Student: Which surface of the target does this binder cover? The target is the water stress and hypersensitive response domain-containing protein from a Flavobacteriia bacterium, possibly just one domain of it.

Target sequence: MRSLSYLMVCLIISSCASFVRPEFVSYEGFKMGKMDAKQVSFSLSVKLKNPNSYALKVKKSSLSLSIDAGKIGILNLEKTIKLPRKKETIVEIPMNLSLEKGALMRMLTFSMQDSIKLNLEGDVRGGALFFTKKFPLSFSKSISPKALNPFNQND

Starting 64-residue minibinder: SDEALRAALRDMDKFDAKMERAARRRRGGSSSSRVRRLIFMLLRFLLRIILIVIISILSDDDDD

Tutor: It covers a largely hydrophobic surface of strands bordered by helices and loops, using two helices of its own. All structures and outcomes here are computed rather than measured, with binding changes reflecting how a model rates each variant's interface. Each round makes one replacement in the template, the best design so far.

Student: Round 1 is D62P, at a tail position with no lasting target contact. What happens?

Tutor: Predicted binding stays about the same. Proline finds no partner either, so there is probably little to gain or lose.

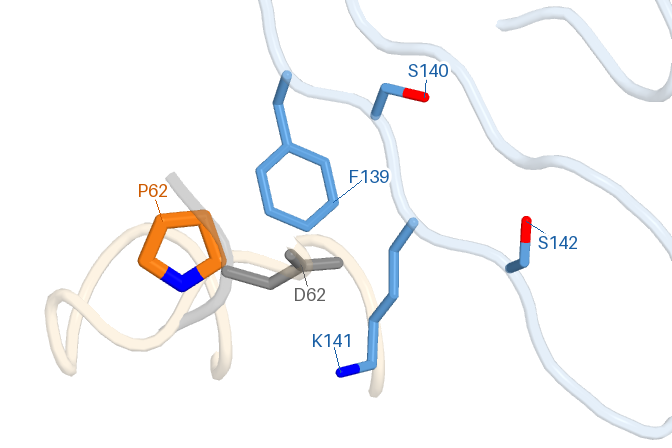
D62P near target F139, S140, K141 and S142, with the old side chain gray, the new one orange and target residues blue. Throughout, dashed lines are the polar contacts of just the one model drawn; the description keeps to bonds found in a majority of the models.

Student: Round 2 tries I50M. Binder I50, in the second helix, rests against target F42 and L97.

Tutor: No real change in binding is predicted. Methionine keeps target L97 and trades F42 for L65 and L75, apparently an even exchange of hydrophobic contacts.

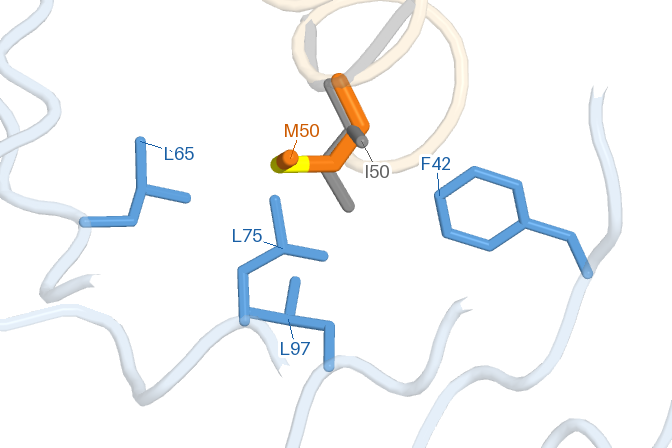
I50M among target F42, L65, L75 and L97.

Student: What about L42F in round 3? That leucine meets target L104, M107, L108 and F151.

Tutor: It is predicted to diminish binding. Phenylalanine retains only target M107 and L108, and binder I49 and I57 lose contacts too. The rigid ring may fit poorly against the target's helix.

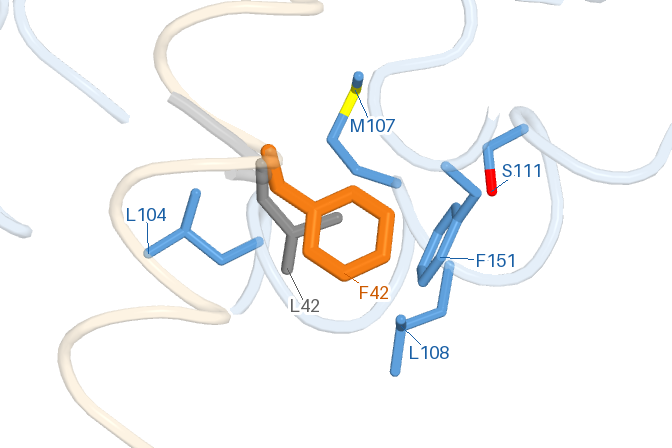
L42F with target L104, M107, L108 and F151.

Student: Round 4 makes L47M, where the leucine touches target F30, M32 and F42.

Tutor: This replacement is predicted to boost binding, and it enters the template. Methionine keeps target M32 and F42, while binder D11 picks up target F30 and binder I52 reaches target I143. A flexible, unbranched side chain may let both helices settle better.

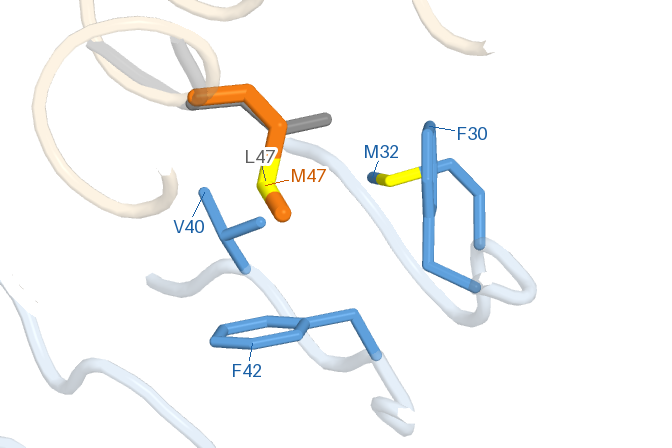
L47M beside target F30, M32, V40 and F42.

Student: In round 5, L58N changes a leucine near the second helix's end that contacts target F24 and V46.

Tutor: Predicted binding diminishes sharply. Asparagine touches only target F24, binder S59 loses that same ring, and binder D60 loses its salt bridge to target R21. A polar amide probably anchors this end poorly on hydrophobic strands.

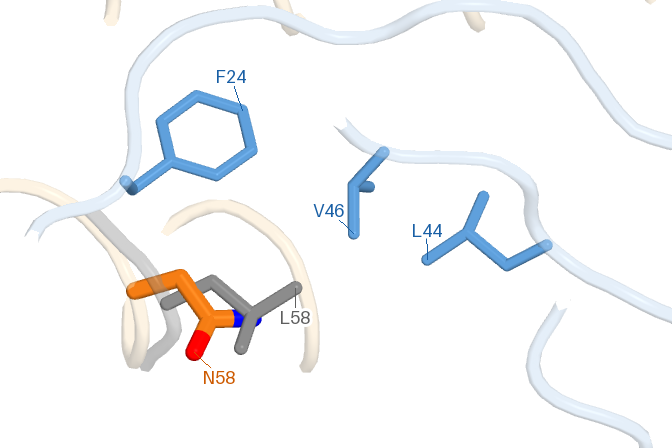
L58N with target F24, L44 and V46.

Student: Round 6 moves to the first helix with M12E. The methionine lies against target F30.

Tutor: The model expects this to diminish binding greatly. Glutamate still reaches F30, but contact alone is not enough: holding a charge against a nonpolar ring likely costs it favorable interactions with water.

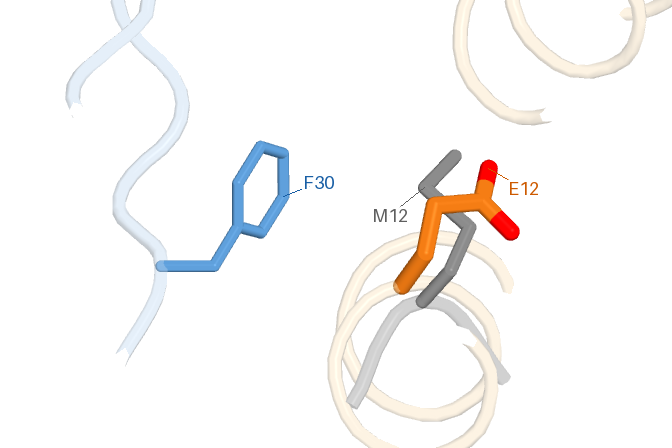
M12E next to target F30.

Student: Round 7 repeats D62P, now on a template where the aspartate touches target F139.

Tutor: Binding is again predicted to hold steady. Proline gives up that contact, which suggests it contributes little.

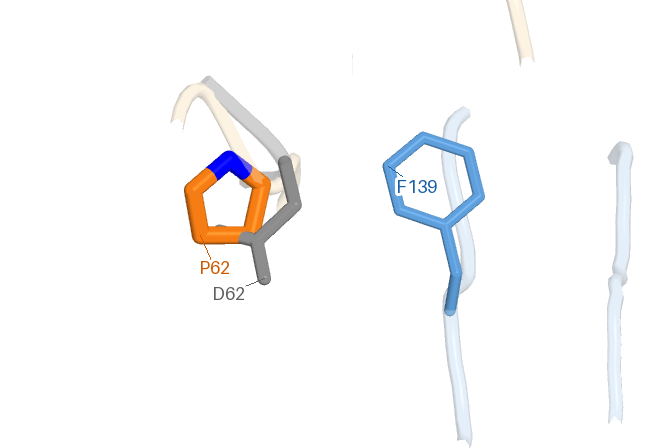
D62P near target F139.

Student: And D11W in round 8? Binder D11 hydrogen-bonds to target Y27 and sits against both Y27 and F30.

Tutor: It is predicted to diminish binding by a wide margin. Tryptophan still touches Y27, but the hydrogen bond and its F30 contact disappear. Although binder L46 and M47 gain contacts, bulk seems a poor substitute for a small acceptor beside the tyrosine.

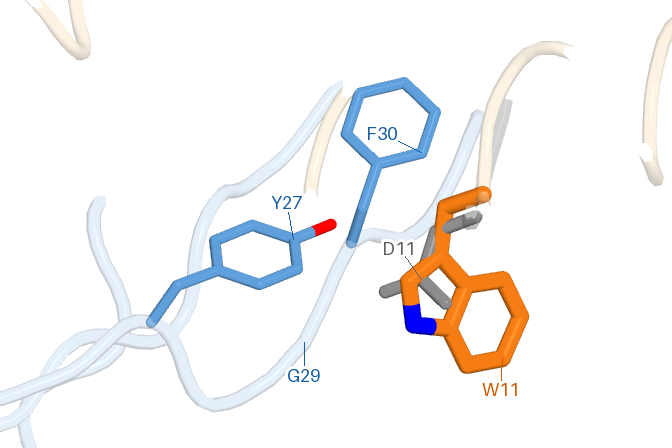
D11W with target Y27, G29 and F30.

Student: Round 9 is F15E. This first-helix ring lies on target M32 and M35.

Tutor: Modelled binding is greatly diminished. Glutamate leaves both methionines and only grazes target Y27, and the binder sits differently. The ring probably holds this helix on a greasy patch that cannot satisfy a carboxylate.

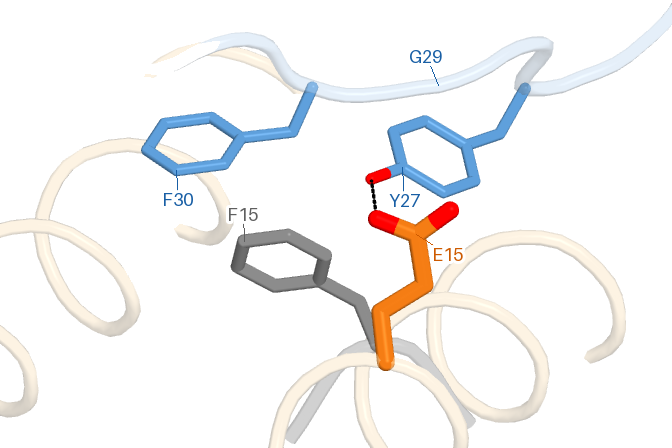
F15E with target Y27, G29 and F30, the old binder overlaid on the new pose.

Student: How does A8V fare in round 10? The alanine touches target Y27.

Tutor: It leaves predicted binding much as it was. Valine keeps the Y27 contact, and small gains and losses elsewhere may cancel. The template retains alanine.

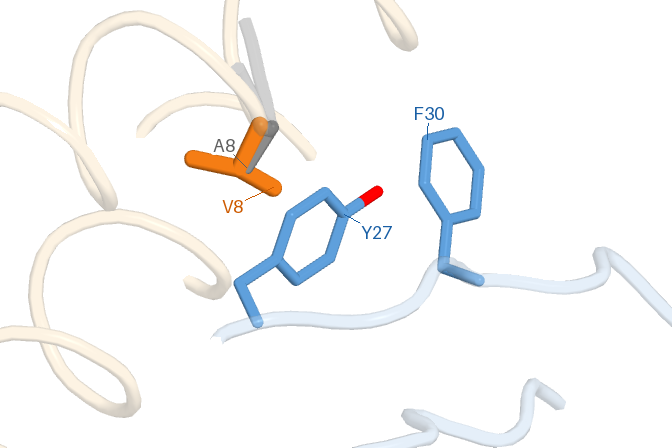
A8V beside target Y27 and F30.

Student: Round 11 revisits I50M, with binder M47 now present. The isoleucine still meets target F42 and L97.

Tutor: Once more, the prediction is essentially level. Methionine again contacts target L65, L75 and L97, so this pocket appears to accept either hydrophobic shape.

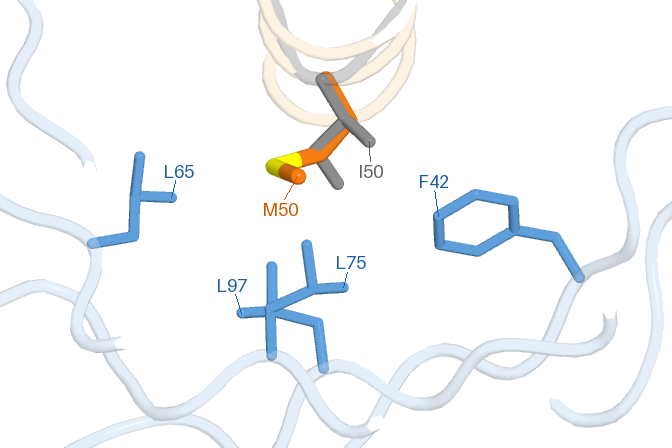
I50M surrounded by target F42, L65, L75 and L97.

Student: Round 12 makes D60Q, at the tail aspartate that forms a salt bridge with target R21.

Tutor: Expected binding hardly moves. Glutamine only brushes R21, so the bridge seems dispensable, as charge pairs exposed to water often are.

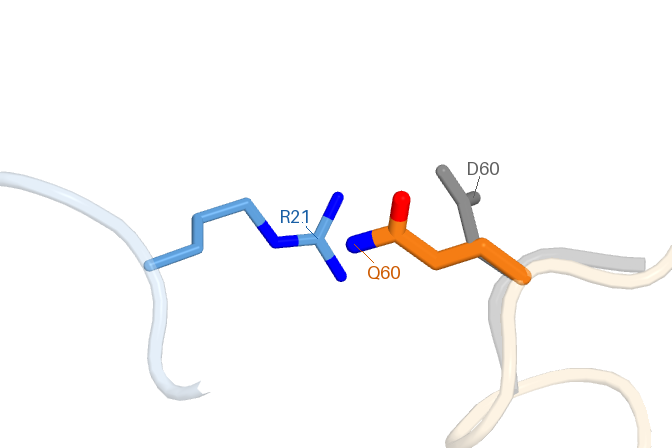
D60Q near target R21.

Student: Round 13 is I55A. That second-helix isoleucine makes only glancing contact with target Y27.

Tutor: The replacement is predicted to diminish binding severely. Alanine has no lasting target contact, and binder I54, I57 and S59 lose target L75, L120 and F24, respectively. The isoleucine's own contact doesn't explain so large an effect; it may support the seating of its neighbors.

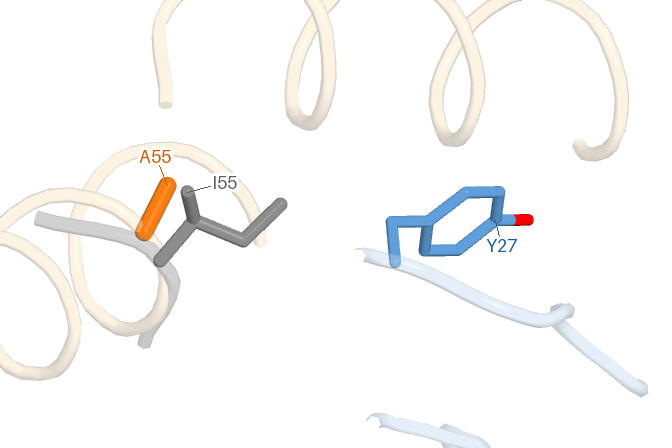
I55A beside target Y27.

Student: Round 14 tries F45K, where the ring contacts target M107, S111, P145 and L148.

Tutor: A boost in binding is predicted, and K45 joins M47 in the template. Lysine keeps target L148 and hydrogen-bonds to N149. Binder D13 also gains hydrogen bonds to target Q153 and the F151 backbone, though binder M41 loses F151. A long carbon chain with a polar tip may suit this edge, letting the target's loop settle against the first helix.

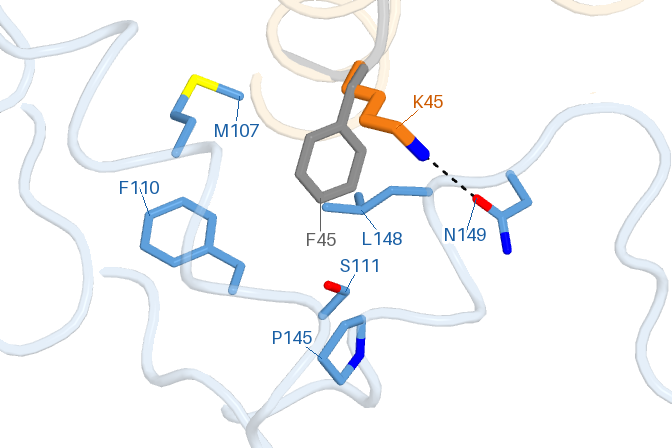
F45K with target M107, S111, P145, L148 and N149.

Student: What does D64Q do in round 15? The binder's terminal aspartate has no regular partner on the target.

Tutor: Predicted binding is about unchanged. Glutamine has none either, so this position probably lies outside the interface.

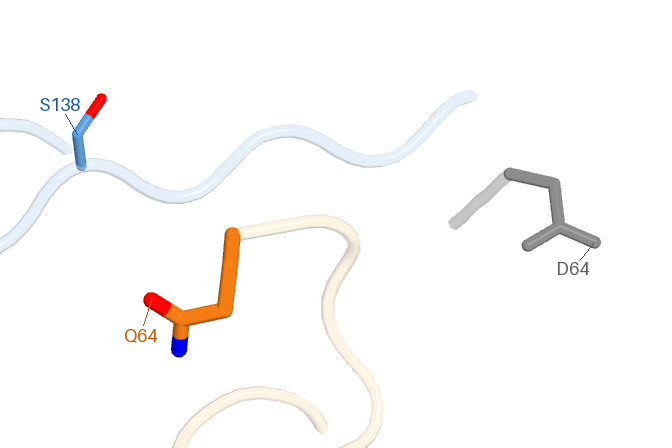
D64Q near target S138, the old binder overlaid on the new pose.

Student: Round 16 is D63N, at an aspartate that just skims target K141.

Tutor: The model sees no appreciable difference in binding. Asparagine touches target F139, but this tail contact seems to add little.

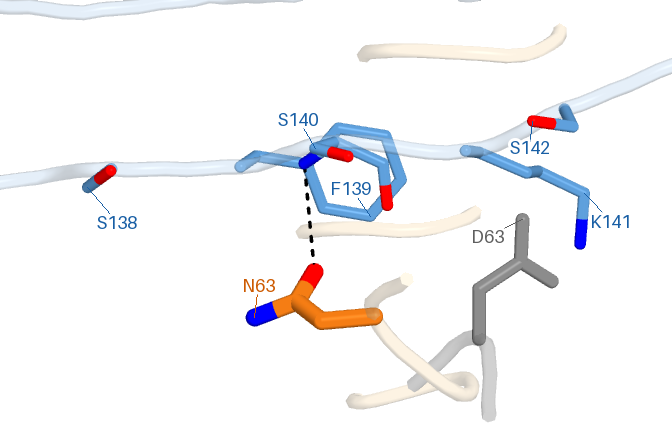
D63N alongside target S138 through S142.

Student: Round 17 makes D16A in the first helix, where the aspartate rests against target P150.

Tutor: That is predicted to diminish binding. Alanine loses the contact, and binder D13 loses its hydrogen bonds to target F151 and Q153, although binder F15 and M19 gain contacts. The aspartate likely helps keep the target's loop within reach.

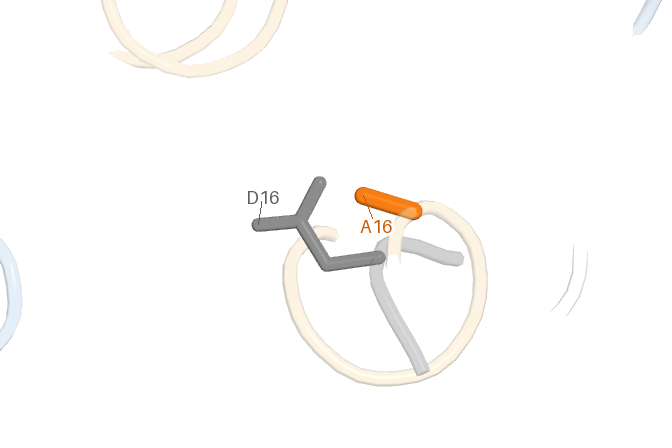
D16A, with the old binder overlaid on the new pose and no target residue close enough to draw.

Student: Round 18 is L43N. This second-helix leucine touches target M35, D36 and L104.

Tutor: Binding comes out about even in the prediction. Asparagine keeps target M35, adds V40 and hydrogen-bonds to the D36 backbone, which may offset the lost hydrophobic contact. The template keeps leucine.

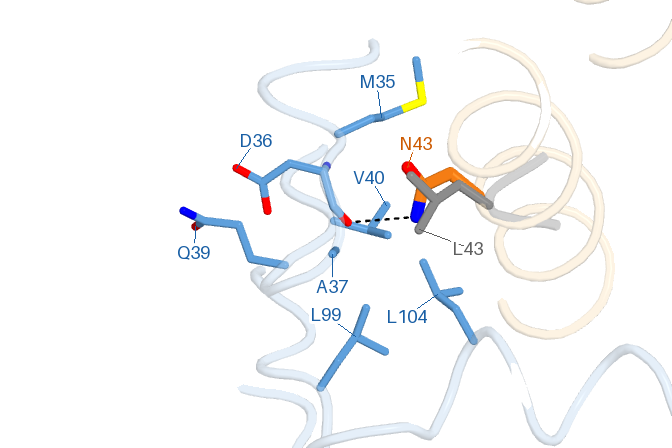
L43N with target M35, D36, V40 and L104.

Student: Which design is best overall?

Tutor: The one carrying L47M and F45K, which together are predicted to boost binding greatly over the start, with a confidently modelled interface.

Final sequence: SDEALRAALRDMDKFDAKMERAARRRRGGSSSSRVRRLIFMLLRKLMRIILIVIISILSDDDDD

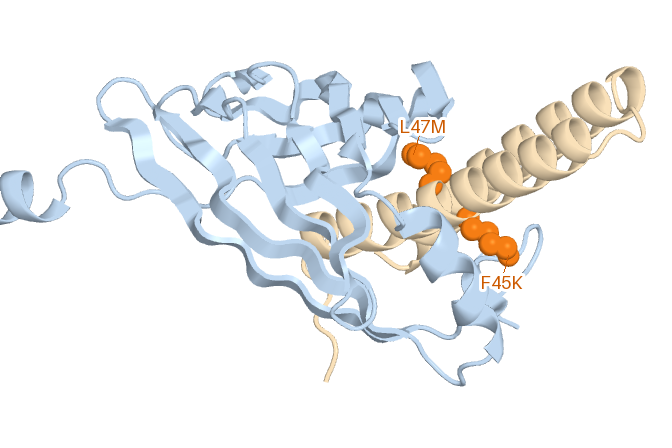
The final complex, with the target pale blue, the binder pale orange and the side chains from L47M and F45K as orange spheres.

Student: So what does this target want from a binder?

Tutor: The predictions favor a hydrophobic helix along the target's strands. Binder L46, I49, V53, I54 and I57 line that interface, though none is tested by replacement. On the same helix, the preferences are leucine over phenylalanine at 42, methionine over leucine at 47, isoleucine over alanine at 55 and leucine over asparagine at 58. Position 50 takes isoleucine or methionine. On the first helix, they favor nonpolar M12 and F15 against target F30, M32 and M35, and a small hydrogen-bonding D11 beside target Y27.

Toward the target's stretch from L148 to Q153, the predictions favor polar binder residues: K45, D16 and, by inference, D13. Binder position 43 tolerates an amide with a backbone partner, while the tail replacements make little difference. They argue against putting charge on the hydrophobic patches, adding large rings at 11 or 42, and trimming a side chain merely because its own contacts look sparse.